Scientist: The target is brain chitinase and chia from Eumetazoa, possibly a single domain of it: MKSFLRSVILLVTTVLMSNVSARNWREGDGGLVRWDFDCNFNRHDIQFMPSLPEQCGGVCIANRRCTHFTHSGGTCALKRNTGSSFREDSLSGHTCGFVLNRSGQPLP

The starting antibody Fv, with heavy (HC) and light (LC) chains each numbered sequentially: VH: DVHLQESGPGLVKPSQSLSLTCYVTGYSITNVKYLTWIRQFPGNKLEWMGYIASTGITRYNPSLKNRISITRDTSKNQFFLKLNSVTAEDTASYYCAAFIYRRGEYYDYWGQGTTLTVSS VL: QIVLTQSPAIMSASPGEKVTLTCSASSTESSVIMYWYQQKPGSSPKLWIYSNDELASGVPARFSGSGSGTSYSLTISSLEAEDGASYFCHQFSPDLQTFGGGTKLEIK

Predicted structure:
């Protein structure tokens, strides 16, 4: 049973934050990853790994320093940003995502 | 244990093609992230030649891209280098290498190298 | 194309000394992810440091990597006789990989 008061408090907090336009992130990797099509994170690369698009989240999870990723052209770009905000761009042919509960979540 | 061994002719005449085979044991090359060829010139300078990735995608050094081909045969657990139109400047030791990412760590395995001399 | 410059080409040091090997990159426009290789005479190169500062498996803790932008270093906190070798820096990107010219570290 949802706590209605907790839901209202979270909704108010979420509404204040979500008045900024935000991407509708998809679930991946057993719920550990949020990702989407036509998106790209710039900079902060720590490693490049070959993968299928759907594998890139798992590759990021396996590297404990990886907080987020972009996939294009058969390459998974693993990234780390633990203290700064970051934002994705819309970019056709790219997928991007981030690992929940690691520091650094994307801004809307 | 992962083991790599190069095999090739040792001597090739100018304008001919070089063909090398890398024999891999102890690990399936299907799972190797980068199957790579690197050469070392007299004077010890290293040059990355190219790779075939686990996805099957190839990438080559731009200085070689019109002369080089890297392929693999996963059923034989082998991968190959072909370098066309060789000159004396291609005289070097040639290494195959496998780059593997597992358990959060990055591992490299190299053959012992094979010397190729281009001479008439 | 990114050119990696290592100077000096030959360096001598005694056991117990702190040694720093440097690698300069010609450009800052793309993220440079620096790798270091150790090579002993008659042997193939071995990965020593990856992703700028991660030690490869089996590398002694006296080694460390650092750097950003155009300046990268491999440091040995207390030199041991077995550390005599050539050390090569290597930048990796999906489209372009280059090696530095190497520094030969000789033990006095």
């Amino acid at each position: 049973m949802k706590s209605f008061l907790r839901s209202v408090i979270l909704l108010v907090t979420t509404v204040l934050m979500s008045n900024v336009s935000a991407r509708n992130w998809r679930e991946g990797d057993g719920g550990l990853v949020r990702w989407d099509f036509d998106c790209n994170f710039n900079r902060h690369d720590i490693q490049f790994m070959p993968s299928l698009p759907e594998q890139c989240g798992g590759v990021c999870i396996a590297n404990r320093r990886c907080t987020h990723f972009t996939h294009s052209g058969g390459t998974c770009a693993l990234k780390r940003n633990t203290g700064s905000s970051f934002r994705e761009d819309s970019l056709s042919g790219h997928t991007c995502g981030f690992v929940l509960n690691r520091s650094g979540q994307p801004l809307p | 244990d992962v083991h790599l061994q190069e095999s090739g002719p040792g001597l090739v005449k100018p304008s001919q093609s070089l063909s090398l085979t890398c024999y891999v044991t102890g690990y399936s090359i299907t799972n190797v992230k980068y199957l790579t060829w690197i050469r070392q010139f007299p004077g010890n300078k290293l040059e990355w030649m190219g790779y075939i990735a686990s996805t099957g995608i190839t990438r080559y050094n731009p200085s070689l891209k019109n002369r080089i081909s890297i392929t693999r045969d996963t059923s034989k657990n082998q991968f190959f280098l072909k370098l066309n139109s060789v000159t004396a400047e291609d005289t070097a030791s040639y290494y195959c290498a496998a780059f593997i990412y597992r358990r959060g760590e990055y591992y490299d395995y190299w053959g012992q190298g094979t010397t190729l001399t281009v001479s008439s | 194309q990114i050119v990696l410059t290592q100077s000096p080409a030959i360096m001598s040091a005694s056991p117990g000394e702190k040694v720093t090997l440097t690698c300069s990159a010609s450009s800052t426009e793309s993220s440079v992810i620096m790798y270091w290789y150790q090579q002993k005479p008659g042997s193939s190169p071995k990965l020593w440091i990856y992703s700028n500062d991660e030690l490869a498996s089996g590398v002694p803790a006296r080694f460390s990597g650092s750097g950003s932008g155009t300046s990268y270093s491999l440091t040995i906190s207390s030199l041991e006789a077995e550390d005599g070798a050539s050390y090569f820096c290597h930048q990796f990107s999906p489209d372009l990989q280059t090696f530095g010219g190497g520094t030969k570290l000789e033990i006095k």

Colleague: Every structure and binding effect we discuss is computed, not measured.

Scientist: The first step is HC I57N + Y101Q. HC Ile57, in CDR-H2, grazes the target's Gly73 and Gly74, while HC Tyr101, in CDR-H3, rests against its Met49 and Asn63 and hydrogen-bonds to the latter. Is that a gain or a loss?

Colleague: Seemingly neither; the prediction is a wash. HC Asn57 still grazes the glycines, and HC Gln101 keeps only Met49. The bond to Asn63 may be worth little, though one replacement could mask the other. The starting design remains the parent sequence.

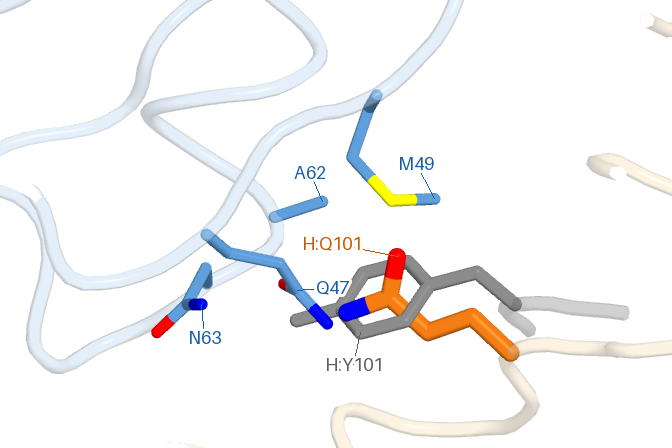
HC Y101Q beside the target's Gln47, Met49, Ala62 and Asn63, with the old side chain gray, the new one orange and target residues blue. In every panel, a dashed line is a polar contact in that particular model; a bond that most other predictions lack is treated as absent in the text.

Scientist: HC Gly104, in CDR-H3, just brushes the target's Ala62. Were the binder to carry HC G104D, how would it fare?

Colleague: Likely on par with the parent sequence, which stays. HC Asp104 forms a salt bridge with the target's Arg64, but the cost of drawing two charges out of water may cancel the attraction.

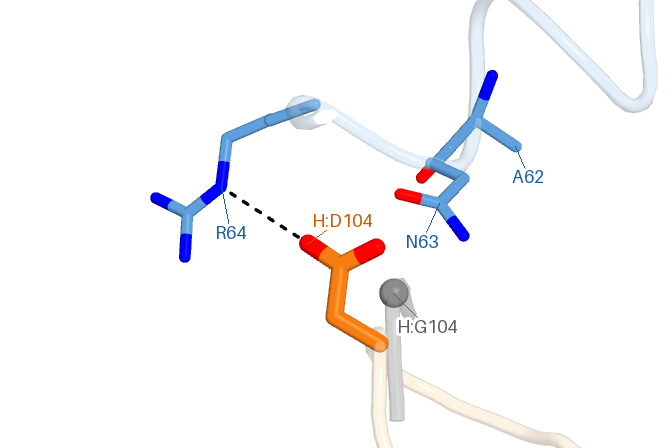
HC G104D with the target's Ala62, Asn63 and Arg64.

Scientist: HC Ser54, in CDR-H2, lightly touches the target's Pro50, and LC Ser51, in CDR-L2, hydrogen-bonds to the backbone of its Ile46. Is HC S54V + LC S51A a good idea or a bad one?

Colleague: A bad one; predicted binding drops sharply. The complex cannot be placed reliably, so there are no new contacts to read. Alanine lacks the hydroxyl for that hydrogen bond, and branched valine might crowd its loop. Either could be responsible.

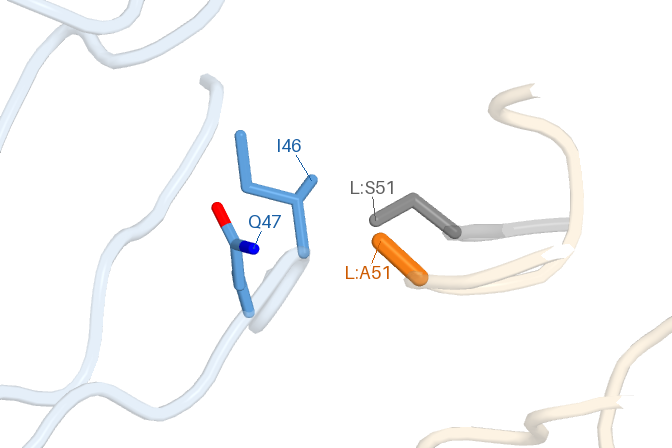
LC S51A with the target's Ile46 and Gln47.

Scientist: HC Lys33, in CDR-H1, lies against the target's Met49 and Pro50. Does HC K33E undermine what the parent sequence does well?

Colleague: No, it is predicted to build on it, and it gives us a new parent sequence. HC Glu33 touches the same residues, so contacts don't explain the gain. Perhaps a negative charge better suits a target surface that includes Arg64 and Arg65.

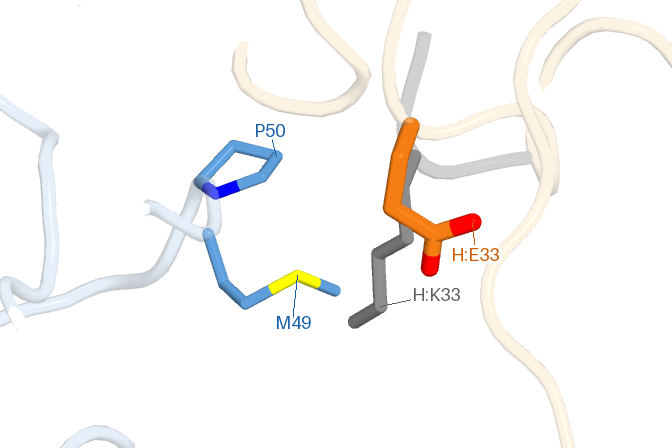
HC K33E with the target's Met49 and Pro50.

Scientist: LC Ile33, in CDR-L1, covers the target's Asp45, Ile46, Gln47 and Phe48, while LC Asn52, in CDR-L2, has no lasting contact. How would you characterise LC I33V + N52Y?

Colleague: Improved binding, as modelled, and both replacements carry forward. The smaller LC Val33 gives up Gln47 but keeps the rest. LC Tyr52 leans on Ile46 and hydrogen-bonds to the backbone of Asp45. A ring covering a hydrophobic side chain is a plausible source of the gain, but this step cannot divide the credit.

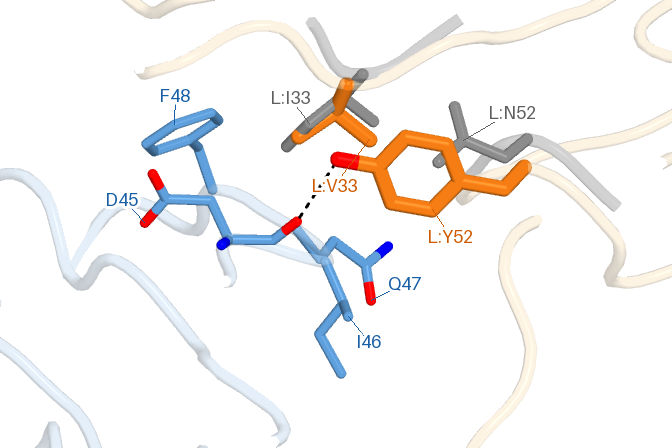
LC I33V + N52Y with the target's Asp45, Ile46, Gln47 and Phe48.

Scientist: Suppose HC I57S were present, replacing the isoleucine that skims the target's Gly73 and Gly74. Would this be a poorer binder?

Colleague: Yes, a poorer one by prediction, so isoleucine stays. HC Ser57 makes no consistent contact. Asparagine still reached the glycines in the earlier paired step, which suggests that even this light touch is useful and serine is too short.

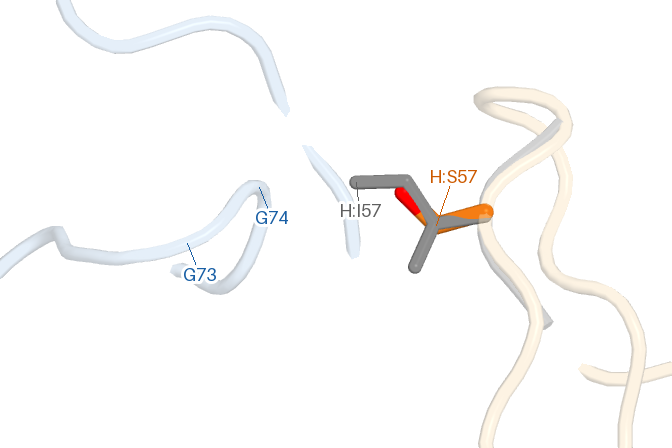
HC I57S with the target's Gly73 and Gly74.

Scientist: In the current parent sequence, HC Tyr101 sits against the target's Gln47 and Met49. Is HC Y101W a gain or a loss, in your view?

Colleague: A predicted gain, and it joins the parent sequence. HC Trp101 keeps both contacts, extends to the target's Ala62 and Asn63, and hydrogen-bonds to the Ala62 backbone. The larger indole probably bridges the strand and the neighbouring helix, with a ring NH that can donate to a carbonyl.

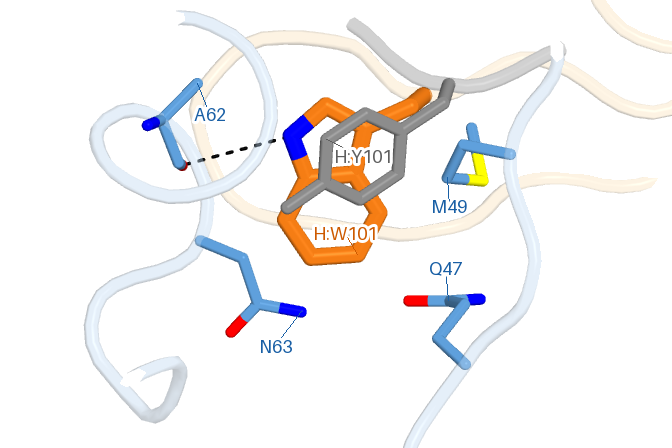
HC Y101W with the target's Gln47, Met49, Ala62 and Asn63.

Scientist: HC Gly104 still only brushes the target's Ala62. How would HC G104D fare in this newer background?

Colleague: Likely level with the parent sequence again, so glycine stays. HC Asp104 lies against the target's Arg64, forming a salt bridge and a hydrogen bond to its backbone, and HC Tyr34 picks up contact with the target's Phe48. The extra contacts apparently do no more than repay the cost of desolvation.

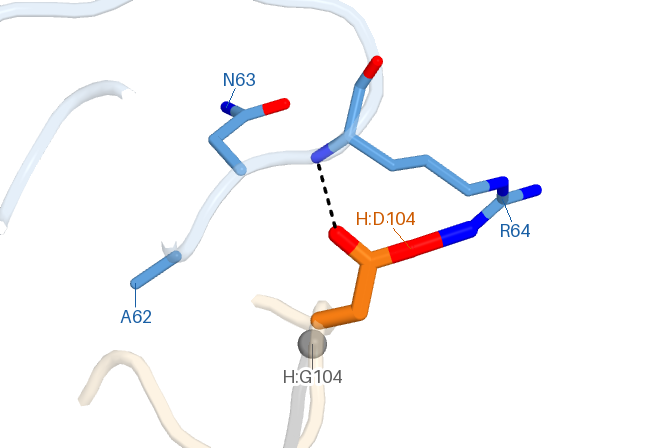
HC G104D with the target's Ala62, Asn63 and Arg64.

Scientist: Next door, HC Arg103 has no regular partner on the target. HC R103N: good idea or bad?

Colleague: Neither, really. Predicted binding holds steady, and the parent sequence is unchanged. HC Asn103 finds no partner either, so this position probably contributes little to the interface.

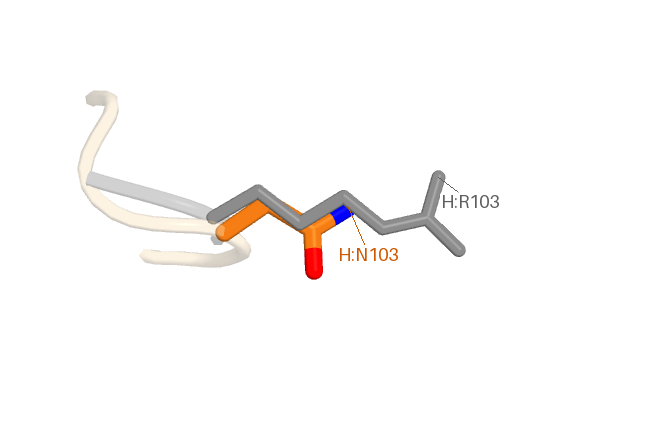
HC R103N, with no target residue near enough to draw.

Scientist: HC Tyr34, in CDR-H1, hydrogen-bonds to the backbone of the target's Phe48 and rests on its Pro50. Does HC Y34I undermine the parent sequence?

Colleague: Yes, severely, according to the prediction. HC Ile34 still touches Pro50 but loses the hydrogen bond. HC Glu33 and HC Thr55 both come off Pro50, and the threonine meets the target's Leu52 instead. Without the long, flat ring, the surrounding contacts seem to slip out of position.

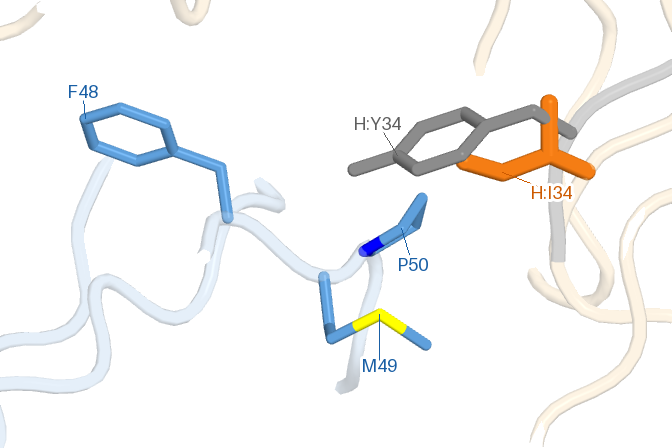
HC Y34I with the target's Phe48, Met49 and Pro50.

Scientist: LC Tyr52 leans on the target's Ile46 and bonds to its Asp45 backbone. What is the outcome of LC Y52F?

Colleague: Essentially unchanged binding, as computed, so tyrosine stays. LC Phe52 keeps Ile46 and loses the hydrogen bond. Phenylalanine lacks only the hydroxyl, so whatever this position contributes probably comes from the ring.

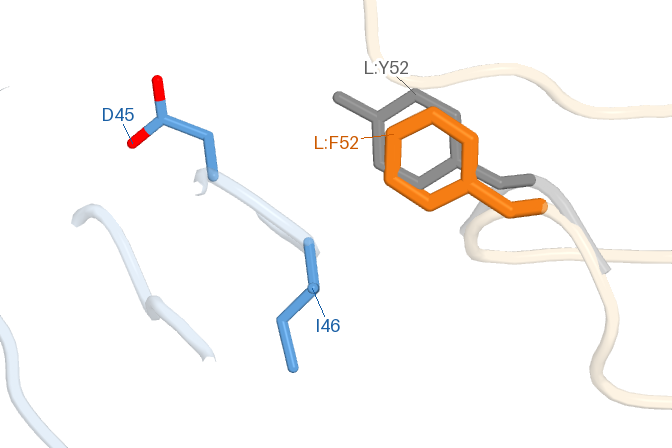
LC Y52F with the target's Asp45 and Ile46.

Scientist: Suppose HC Y34W + G104D were present, replacing the tyrosine at the target's Phe48 and Pro50 and the glycine near its Ala62. Would the binder be poorer?

Colleague: No, it is expected to be about as good, and the parent sequence stands. HC Trp34 lacks the backbone hydrogen bond but spreads over the target's Phe48, Met49 and Pro50, while HC Asp104 engages Arg64 as before. Since the aspartate alone was neutral, tryptophan appears tolerated. Broad aromatic contact may make up for the lost bond in a way isoleucine cannot.

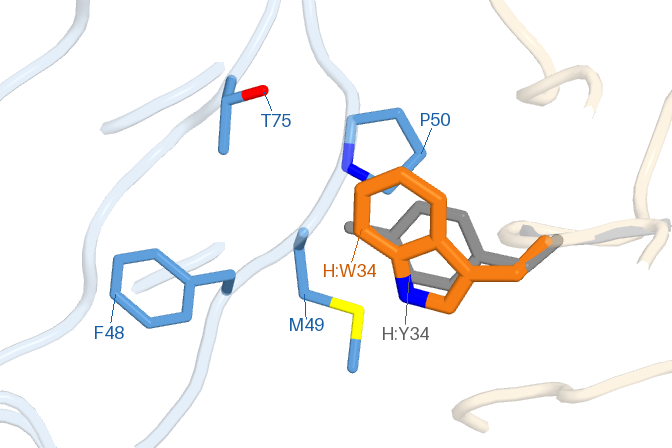
HC Y34W with the target's Phe48, Met49, Pro50 and Thr75.

Scientist: HC Trp101 spans the target's Gln47, Met49, Ala62 and Asn63, bonding to the Ala62 backbone. LC Asp53, in CDR-L2, forms a salt bridge with its Arg65. Is HC W101F + LC D53N a gain or a loss?

Colleague: A large predicted loss. HC Phe101 keeps Met49, Ala62 and Asn63 but loses Gln47 and the hydrogen bond. LC Asn53 can still hydrogen-bond to Arg65, but has no charge to pair with it. Both changes plausibly hurt, and their shares cannot be separated.

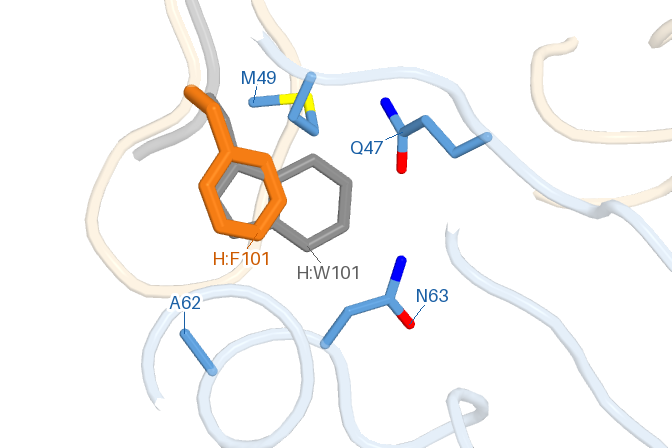
HC W101F with the target's Gln47, Met49, Ala62 and Asn63.

Scientist: HC Thr55, in CDR-H2, nestles against the target's Pro50 and Ser51. How would a binder with HC T55E compare?

Colleague: Likely far worse than the parent sequence. HC Glu55 leaves both residues and merely grazes the target's Gly73 and Gly74. A long, charged side chain probably cannot fit where the compact threonine sits, and the binder shifts.

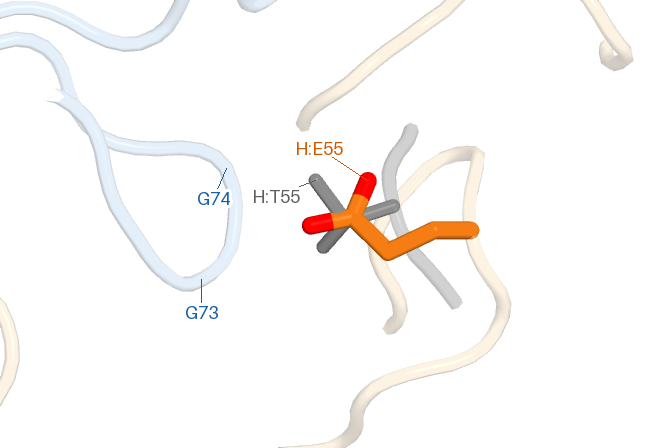
HC T55E with the target's Gly73 and Gly74, the old binder laid onto the new pose.

Scientist: LC Phe92 and LC Pro94, in CDR-L3, both press on the target's Phe48. Is LC F92H + P94I a good idea or a bad one?

Colleague: Neither; modelled binding stays level, and we keep the parent sequence. LC His92 and LC Ile94 both retain Phe48. The isoleucine also reaches the target's Thr75, to which HC Arg59 gains a hydrogen bond. Another ring and another nonpolar side chain seem to cover Phe48 about equally well.

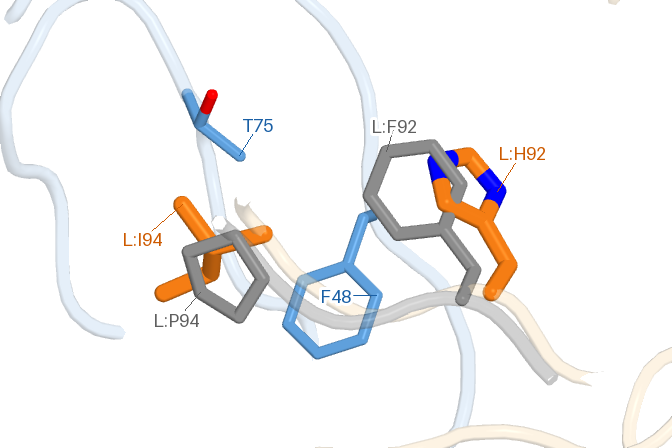
LC F92H + P94I with the target's Phe48 and Thr75.

Scientist: LC Ser31, in CDR-L1, makes glancing contact with the target's Asp45 and Phe48. LC Glu54, in CDR-L2, forms salt bridges with its Arg64 and Arg65 and lies along the latter. Does LC S31F + E54R undermine the parent sequence?

Colleague: Yes, predicted binding falls. LC Phe31 contacts the target's Asn40, Phe48 and Thr70, and its backbone hydrogen-bonds to Asp45. LC Arg54 still lies along Arg65, but now puts like charges together. HC Tyr34 also loses its bond to Phe48, and HC Trp101 its packing against Ala62. Repulsion is a likely cause, though the bulky phenylalanine could also be nudging the binder aside.

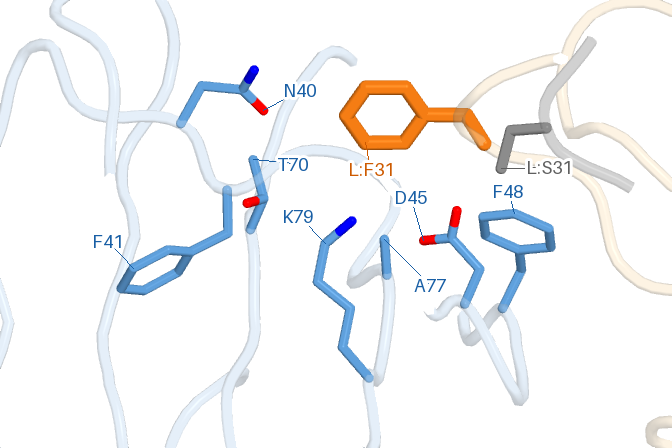
LC S31F with the target's Asn40, Asp45, Phe48, Thr70 and nearby residues.

Scientist: LC Ser51 bonds to the target's Ile46 backbone, and LC Phe92 presses on its Phe48. How would you characterise LC S51R + F92N?

Colleague: Greatly impaired binding, by prediction, with no dependable model of the complex. Arginine may be too large for the serine's place, and asparagine offers Phe48 no ring. Both steps that replace LC Ser51 lose a reliable pose, which points to that serine, but each includes another replacement.

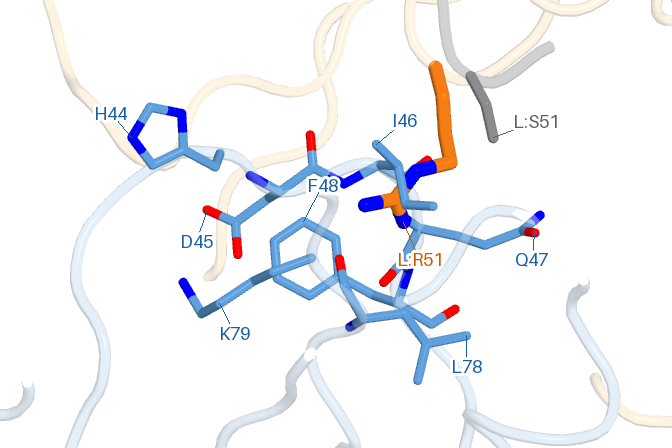
LC S51R near the target's Asp45, Ile46, Gln47 and Phe48, the variant laid onto the earlier design's pose.

Scientist: Which design comes out best overall?

Colleague: The one carrying HC K33E + Y101W and LC I33V + N52Y. It is predicted to bind far better than the start, with a confidently modelled interface.

Its sequence is: VH: DVHLQESGPGLVKPSQSLSLTCYVTGYSITNVEYLTWIRQFPGNKLEWMGYIASTGITRYNPSLKNRISITRDTSKNQFFLKLNSVTAEDTASYYCAAFIWRRGEYYDYWGQGTTLTVSS VL: QIVLTQSPAIMSASPGEKVTLTCSASSTESSVVMYWYQQKPGSSPKLWIYSYDELASGVPARFSGSGSGTSYSLTISSLEAEDGASYFCHQFSPDLQTFGGGTKLEIK

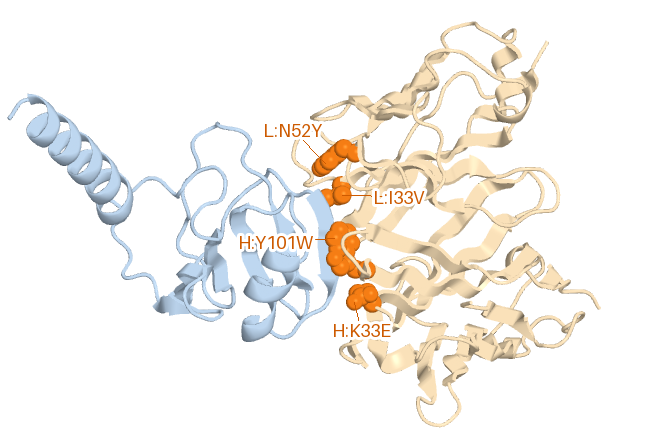
The whole final complex, with the target pale blue, the binder pale orange and side chains that differ from the start as orange spheres.

Scientist: So what does this target want from a binder?

Colleague: The predictions favor close coverage of the target's stretch from Asp45 to Ser51, both side chains and backbone. Around Phe48, Met49 and Pro50, that means tyrosine or tryptophan at HC 34, glutamate over lysine at HC 33, and compact threonine at HC 55. Tryptophan at HC 101 extends the coverage to the target's Ala62.

On the light chain, they favor an aromatic ring at LC 52 against Ile46, alongside valine at LC 33, and probably serine at LC 51 for its backbone hydrogen bond. LC 92 and LC 94 tolerate some variation while Phe48 stays covered. Acidic residues at LC 53 and LC 54 appear to suit the target's Arg64 and Arg65, although that evidence comes from paired replacements.

They argue against isoleucine at HC 34, glutamate at HC 55, serine at HC 57 and probably a positive charge facing Arg65. Extra polar contacts are not automatically useful either: the salt bridge from HC 104 and the hydroxyl at LC 52 bring no clear predicted benefit.